Side-chain changes in a minibinder for a YgjP-like metallopeptidase domain

The target was a bacterial YgjP-like metallopeptidase domain-containing protein, or possibly one domain of it.

Target sequence: MAEQQQKSDFKKRVRYWAEKLEVKVVWLGVRPMRNKWASCSTNGHLNFNTELLELDRDLWDYVIVHELLHFFVPNHGKLWKSLMRAHLGDYEKMEERVLKKGRERGRPDFRHRQGHRLP

Starting binder: SEEEEEEDGEPEEENEDAGLSPAQRRARFRAAERRKYRMLEELGLSEEDLAEFRRNMRSKRAMYVAGKMALPFTVN

Here is the predicted structure of the unmutated complex.
């Protein structure tokens, strides 16, 4: 019951950011995932790890914006950083906190699996 | 076979692009690109940032028009 409310709240936050970033999401899921916080397919299917529901709410925004920006920014270069800062401010502290949470949960370092990984 | 999606996910929007011709896809991409460019301008991004966006769009346009991407802006 609390998890269903958190899923609902999380999905509302995703929809907020998708509208703000003008990104079309065809499918939105929140489900258990291995070794990643989120994924998106070329078909516009967006999935987030249920473990995100346990994070502080401000960290939700970091993961959401990170993933949605990859819809039109293919790397973590200057443009990606500019957009993260424009929308989230000092996002690098949020990134550090997400990486720490991943390590504390025994998750592998996400940066080694793909060229464009979430922490 | 197609694996069934889990119940925890749901459709958000229908993919209207599935049946479009290459010419229709090209036109739709250009419209989406112009709209996104305006958004970036309103955010006050530098000319260097805007130029990077336009460079990124060249490869995405090719992929979308070829049908390798379902939407103008998605991960490839």

None of these binders was made or tested, and every structure and effect on binding is a prediction.

Round 1. E13R with E52F was likely a major setback relative to the starting design, which remained the reference. Binder E13, in a loop, had no stable partner, whereas E52, in helix 3, lay against target L79 and hydrogen-bonded to its backbone. The variant could not be placed reliably on the target, and this round could not separate the two substitutions.

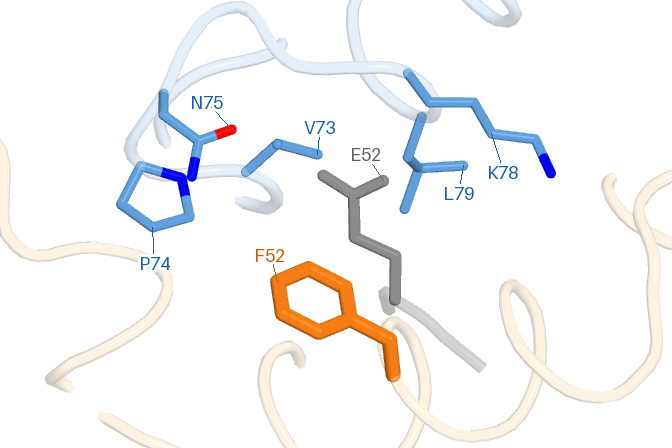
E52F near target P74, K78 and L79, with the old side chain gray, the new one orange and the target's residues blue. In every panel, a dashed line is a polar contact in that particular model; the discussion ignores those that don't recur across predictions.

Round 2. L45F left predicted binding about level. In the loop between binder helices 2 and 3, leucine had touched target L83, and phenylalanine also reached L79, S82 and A86. The binder shifted, however, and its L40 lost target L83, so gains and losses may have cancelled.

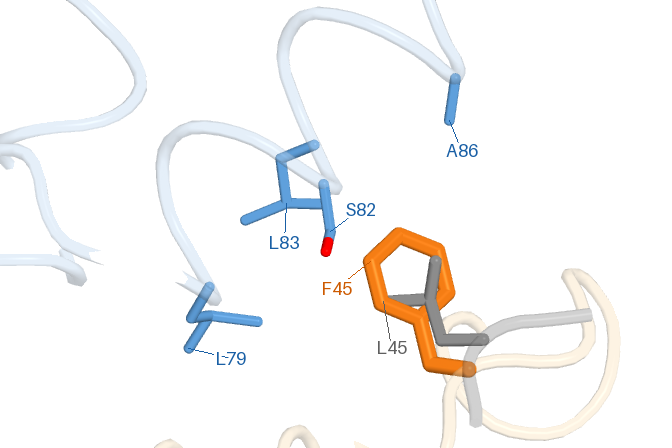
L45F beside target L79, S82, L83 and A86.

Round 3. With L45K introduced, predicted affinity fell. Lysine still lay against target L83 and hydrogen-bonded to S82, but the binder moved, and its D49 lost that serine while its L43 left target H87. A positive charge probably suited this largely hydrophobic patch poorly.

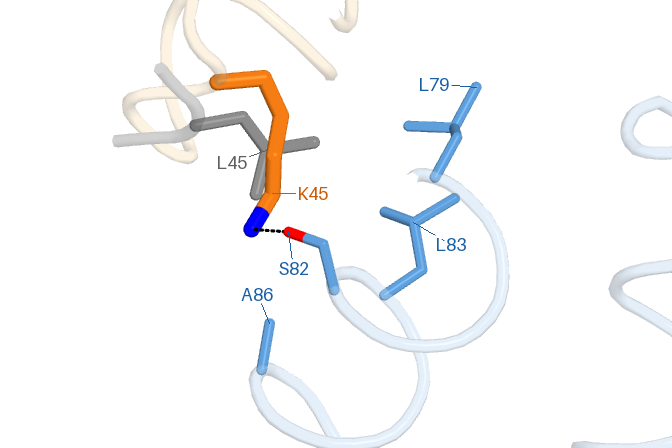
L45K beside target L79, S82, L83 and A86.

Round 4. E52F alone was likely a severe setback. Again no trustworthy bound arrangement emerged, so this substitution was sufficient to account for round 1. Phenylalanine cannot make the glutamate's hydrogen bond to the backbone of target L79, and its ring may also have been too bulky.

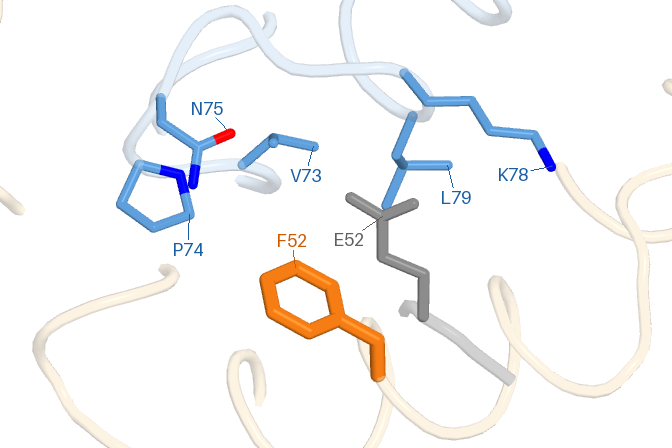
E52F near target V73, P74, N75, K78 and L79.

Round 5. For E12D with L45V, the modelled affinity hardly moved. Binder loop residue 12 only grazed target V26 in either form. Valine at 45 kept little of the leucine's contact with target L83, but in the shifted complex binder S46 hydrogen-bonded to target K78, perhaps compensating.

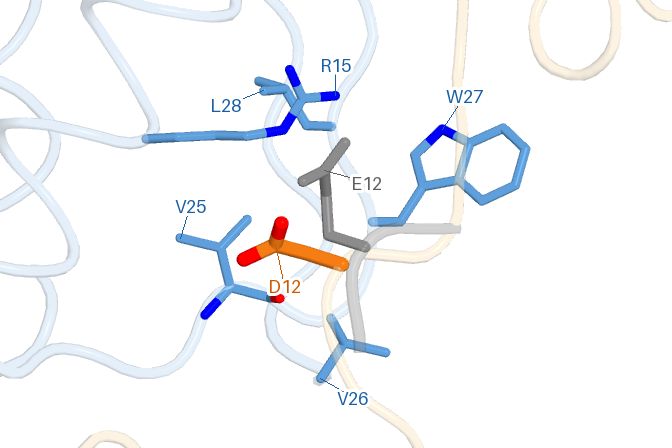
E12D near target R15, V25, V26 and L28.

Round 6. With E5Q and F53I introduced, predicted affinity dropped. Position 5, in binder helix 1, had no lasting contact either way. In helix 3, isoleucine kept the phenylalanine's contact with target F72 and added L79, but the binder shifted and its K36 lost a hydrogen bond to the backbone of target L21. Losing aromatic packing was the likelier cause, though it was not isolated.

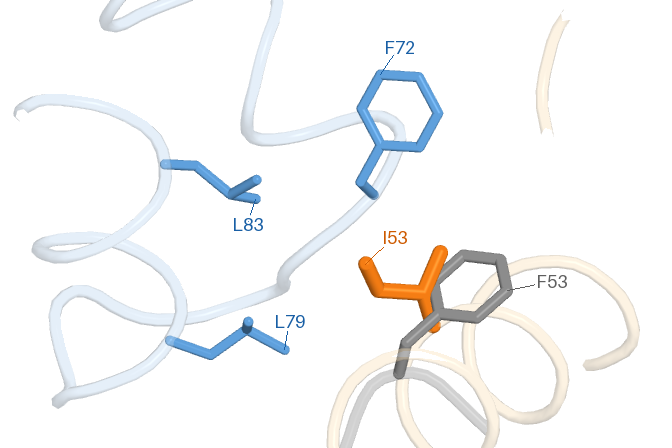
F53I among target F72, L79 and L83.

Round 7. L45A with E52D was likely a setback. Alanine gave up target L83 and only brushed L79. Aspartate kept the glutamate's charge but, being a carbon shorter, apparently could not reach target L79. Either loss could have mattered, and binder D49 also lost its salt bridge to target K78.

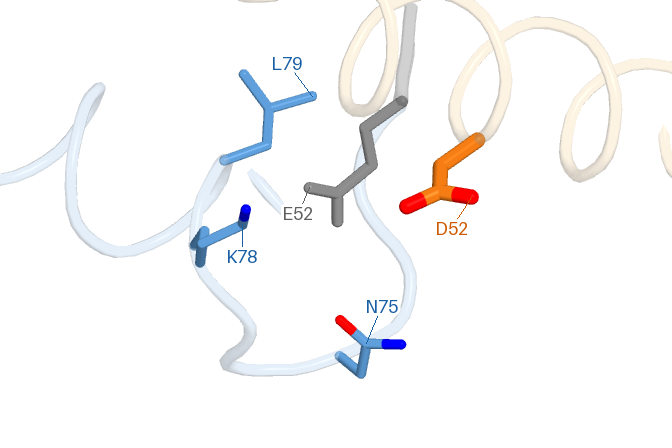
E52D near target N75, K78 and L79.

Round 8. G9F with M57V pointed neither up nor down in predicted binding. In the binder's strand, glycine had skimmed target W27 and L28, whereas phenylalanine rested against R15, V25 and L28. In helix 3, valine lost the methionine's contact with target F72, so one change may have paid for the other.

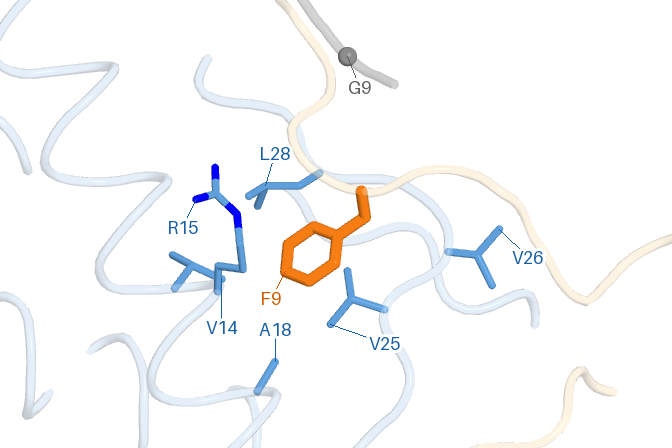
G9F near target R15, V25 and L28, with the old binder superposed on the new pose.

Round 9. With K36N and L71E introduced, predicted affinity fell sharply, and no dependable complex emerged. From binder helix 2, K36 had hydrogen-bonded to the backbone of target L21 and E22 and lain against F72, a reach that asparagine probably lacked. Binder L71 had only lightly touched target K24, V26 and G44, but a new charge in that loop could also have contributed.

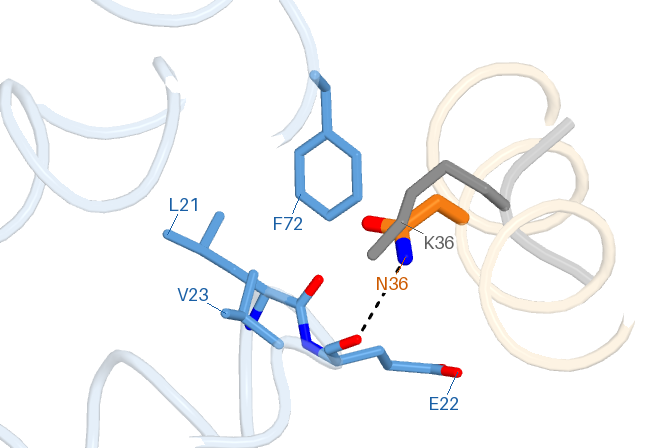
K36N near target L21, E22, V23 and F72.

Round 10. E10L was likely a wash. In the binder's strand, glutamate had glanced off target V26 and W27, and leucine settled against V26. Binder E16 also formed a salt bridge with target K24, but neither addition was enough to displace the starting design as the reference.

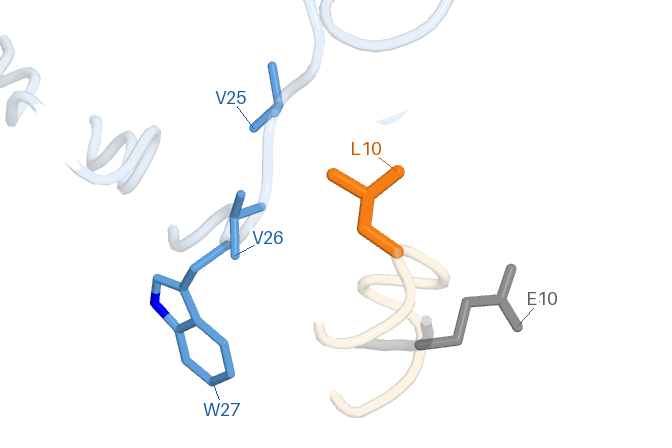
E10L near target V25, V26 and W27, with the old binder overlaid on the new pose.

Round 11. P72L moved predicted binding upward and became the new reference. Proline, in the binder's C-terminal loop, had no stable partner, whereas leucine nestled against target G44 and F71 and made a backbone hydrogen bond with K24. Binder T74 switched its backbone pairing from target F71 to E22. Both of these backbone bonds had appeared in round 3 with proline still present, so the leucine's hydrophobic packing was the more persuasive explanation.

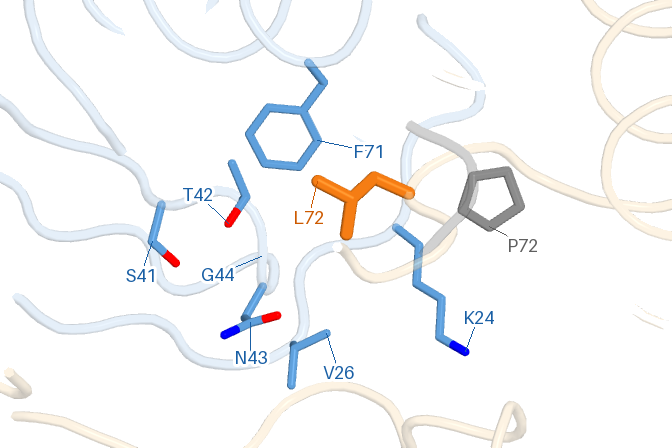
P72L near target K24, G44 and F71, with the old binder superposed on the new pose.

Round 12. With P11R and F73L introduced, predicted affinity rose, and both joined the reference. Arginine in the binder's strand lay against target W27, as proline had, and leucine in the C-terminal loop retained target F72. Binder M69 gained target T42, while hydrogen bonds to target K24 and F71 were lost. These contacts did not explain the gain or reveal which substitution supplied it.

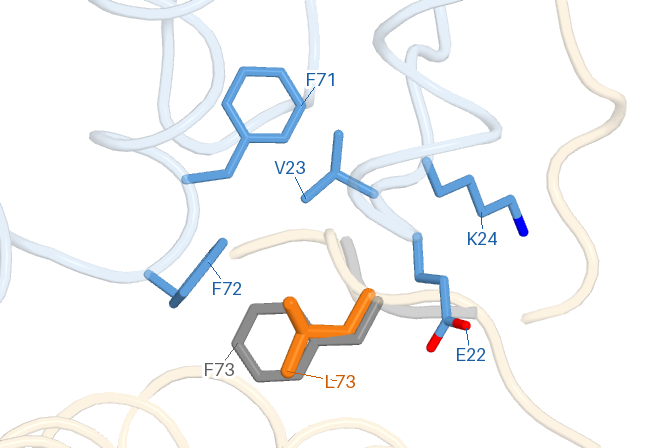
F73L near target E22, K24, F71 and F72.

Round 13. E13V was likely neutral and was not kept. By now binder E13 lay against target K24, and valine gave up that contact while binder E12 picked up target V26. The glutamate's contact seemed dispensable.

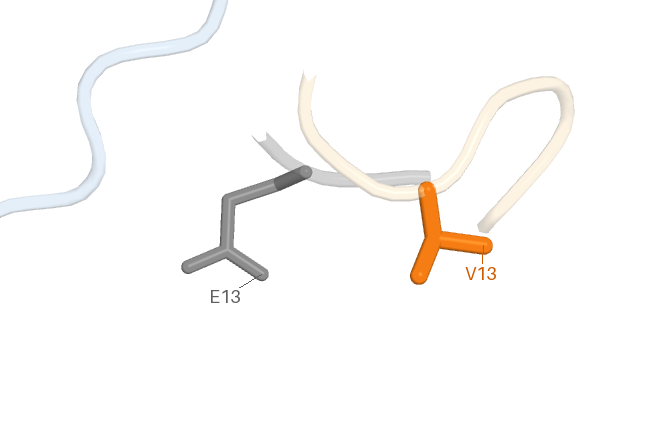
E13V, with the old binder overlaid on the new pose and no target residue close enough to draw.

Round 14. For E12D with L45M, computed binding stayed roughly flat. In the current reference, binder E12 formed a salt bridge with target R15, lay against V25 and L28, and paired with the backbone of V26. Aspartate kept the pairing, lost the packing and bridged to target K24 instead. Methionine at 45 held target L83 and added S82. Neither was adopted.

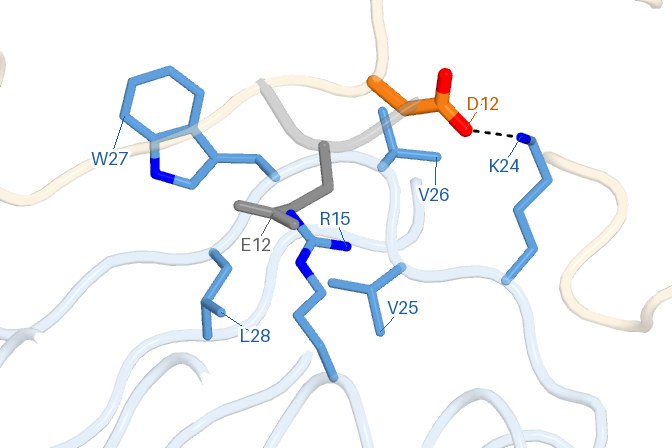
E12D near target R15, K24, V25, V26 and L28.

Round 15. With L45M introduced alone, predicted affinity held steady, and leucine stayed. Methionine again extended the contact from target L83 to S82, and like phenylalanine it covered more surface without evident benefit. This suggested that E12D had been roughly neutral in round 14 too.

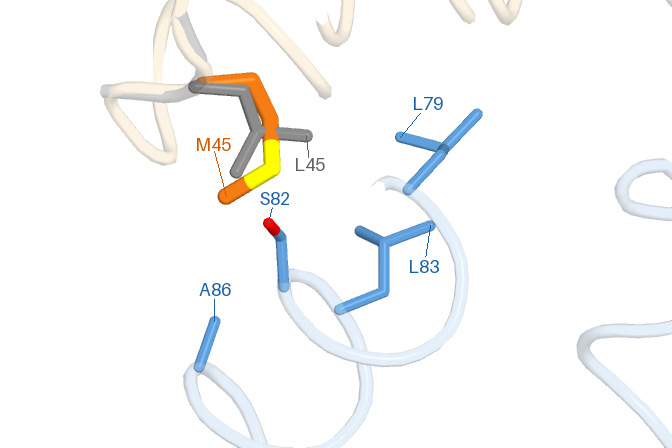
L45M beside target L79, S82, L83 and A86.

Round 16. E5D with E13M likely made little difference, and the reference stood. Aspartate at binder position 5 just reached target W27, where glutamate had no regular partner. Methionine at 13 spread from target K24 onto V25 and V26, but these contacts may have been too peripheral to matter.

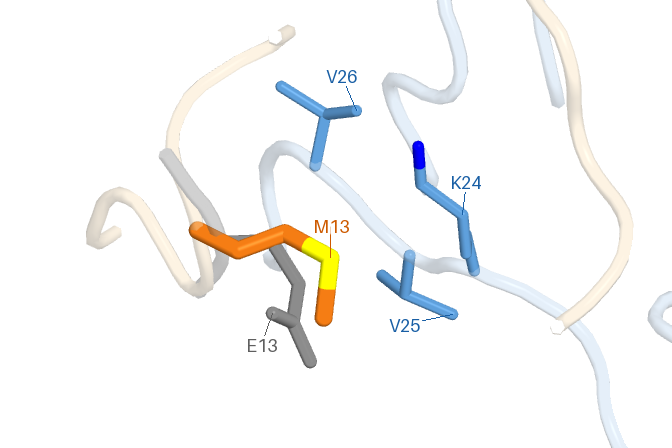
E13M beside target K24, V25 and V26.

Round 17. E12L with K60F sent predicted binding upward, and both were kept. Leucine at 12 gave up the salt bridge to target R15 but lay against R15, V25 and L28 and preserved the backbone pairing with V26. In binder helix 3, lysine had touched target F72, whereas phenylalanine engaged F71, F72, P74 and P119, and binder M63 also reached P119. Both sites offered nonpolar surface, so better hydrophobic burial was plausible, but neither substitution was tried alone.

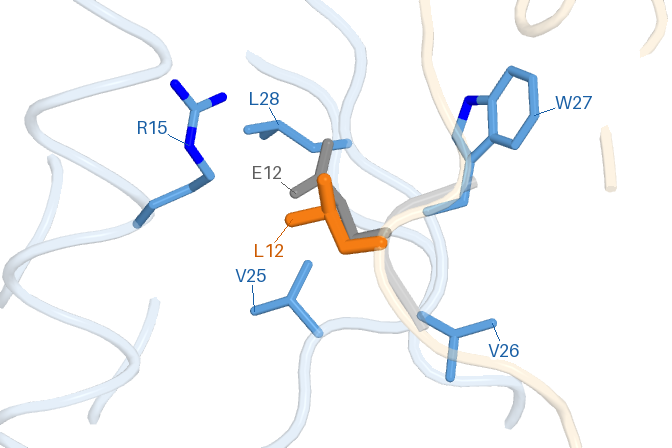
E12L near target R15, V25, V26 and L28.

The round 17 design was the best overall, carrying P11R, E12L, K60F, P72L and F73L. It was predicted to bind far better than the starting design, with a confidently modelled interface.

Final binder: SEEEEEEDGERLEENEDAGLSPAQRRARFRAAERRKYRMLEELGLSEEDLAEFRRNMRSFRAMYVAGKMALLLTVN

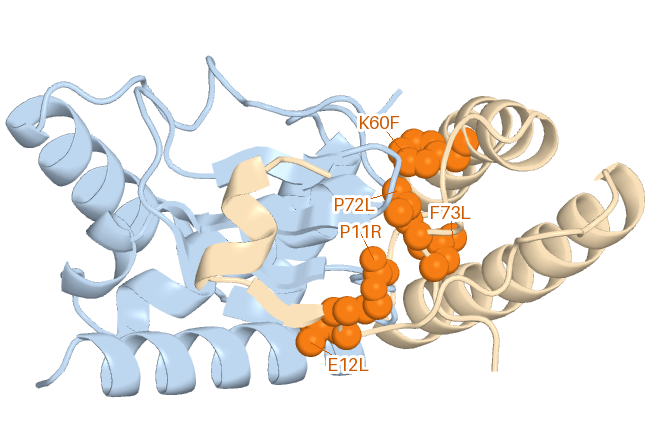
The final complex, with the target pale blue, the binder pale orange and the side chains that differ from the start as orange spheres.

For this target, the predictions favored hydrophobic coverage of its F71 and F72, supplied by binder F53, M57, F60, L72 and L73. The leucine at 72 was the one gain traced to a single substitution. Along the target strand around V26 to L28, the best design combined backbone pairing with R11 against target W27 and L12 against V25 and L28. Extra packing from binder positions 10 and 13 brought no clear benefit.

The predictions also favored long polar side chains able to reach the target's backbone: binder E52 at target L79 and, less certainly, binder K36 at target L21 and E22. Salt bridges from binder R35 to target E22 and binder D49 to target K78 were present in both the first and final designs, though never probed directly. Position 45, against target L83, accepted leucine, methionine or phenylalanine about equally.

The clearest changes to avoid were phenylalanine at binder position 52 and lysine at 45. E52D with L45A, F53I with E5Q, and especially K36N with L71E were also disfavored, but only as pairs.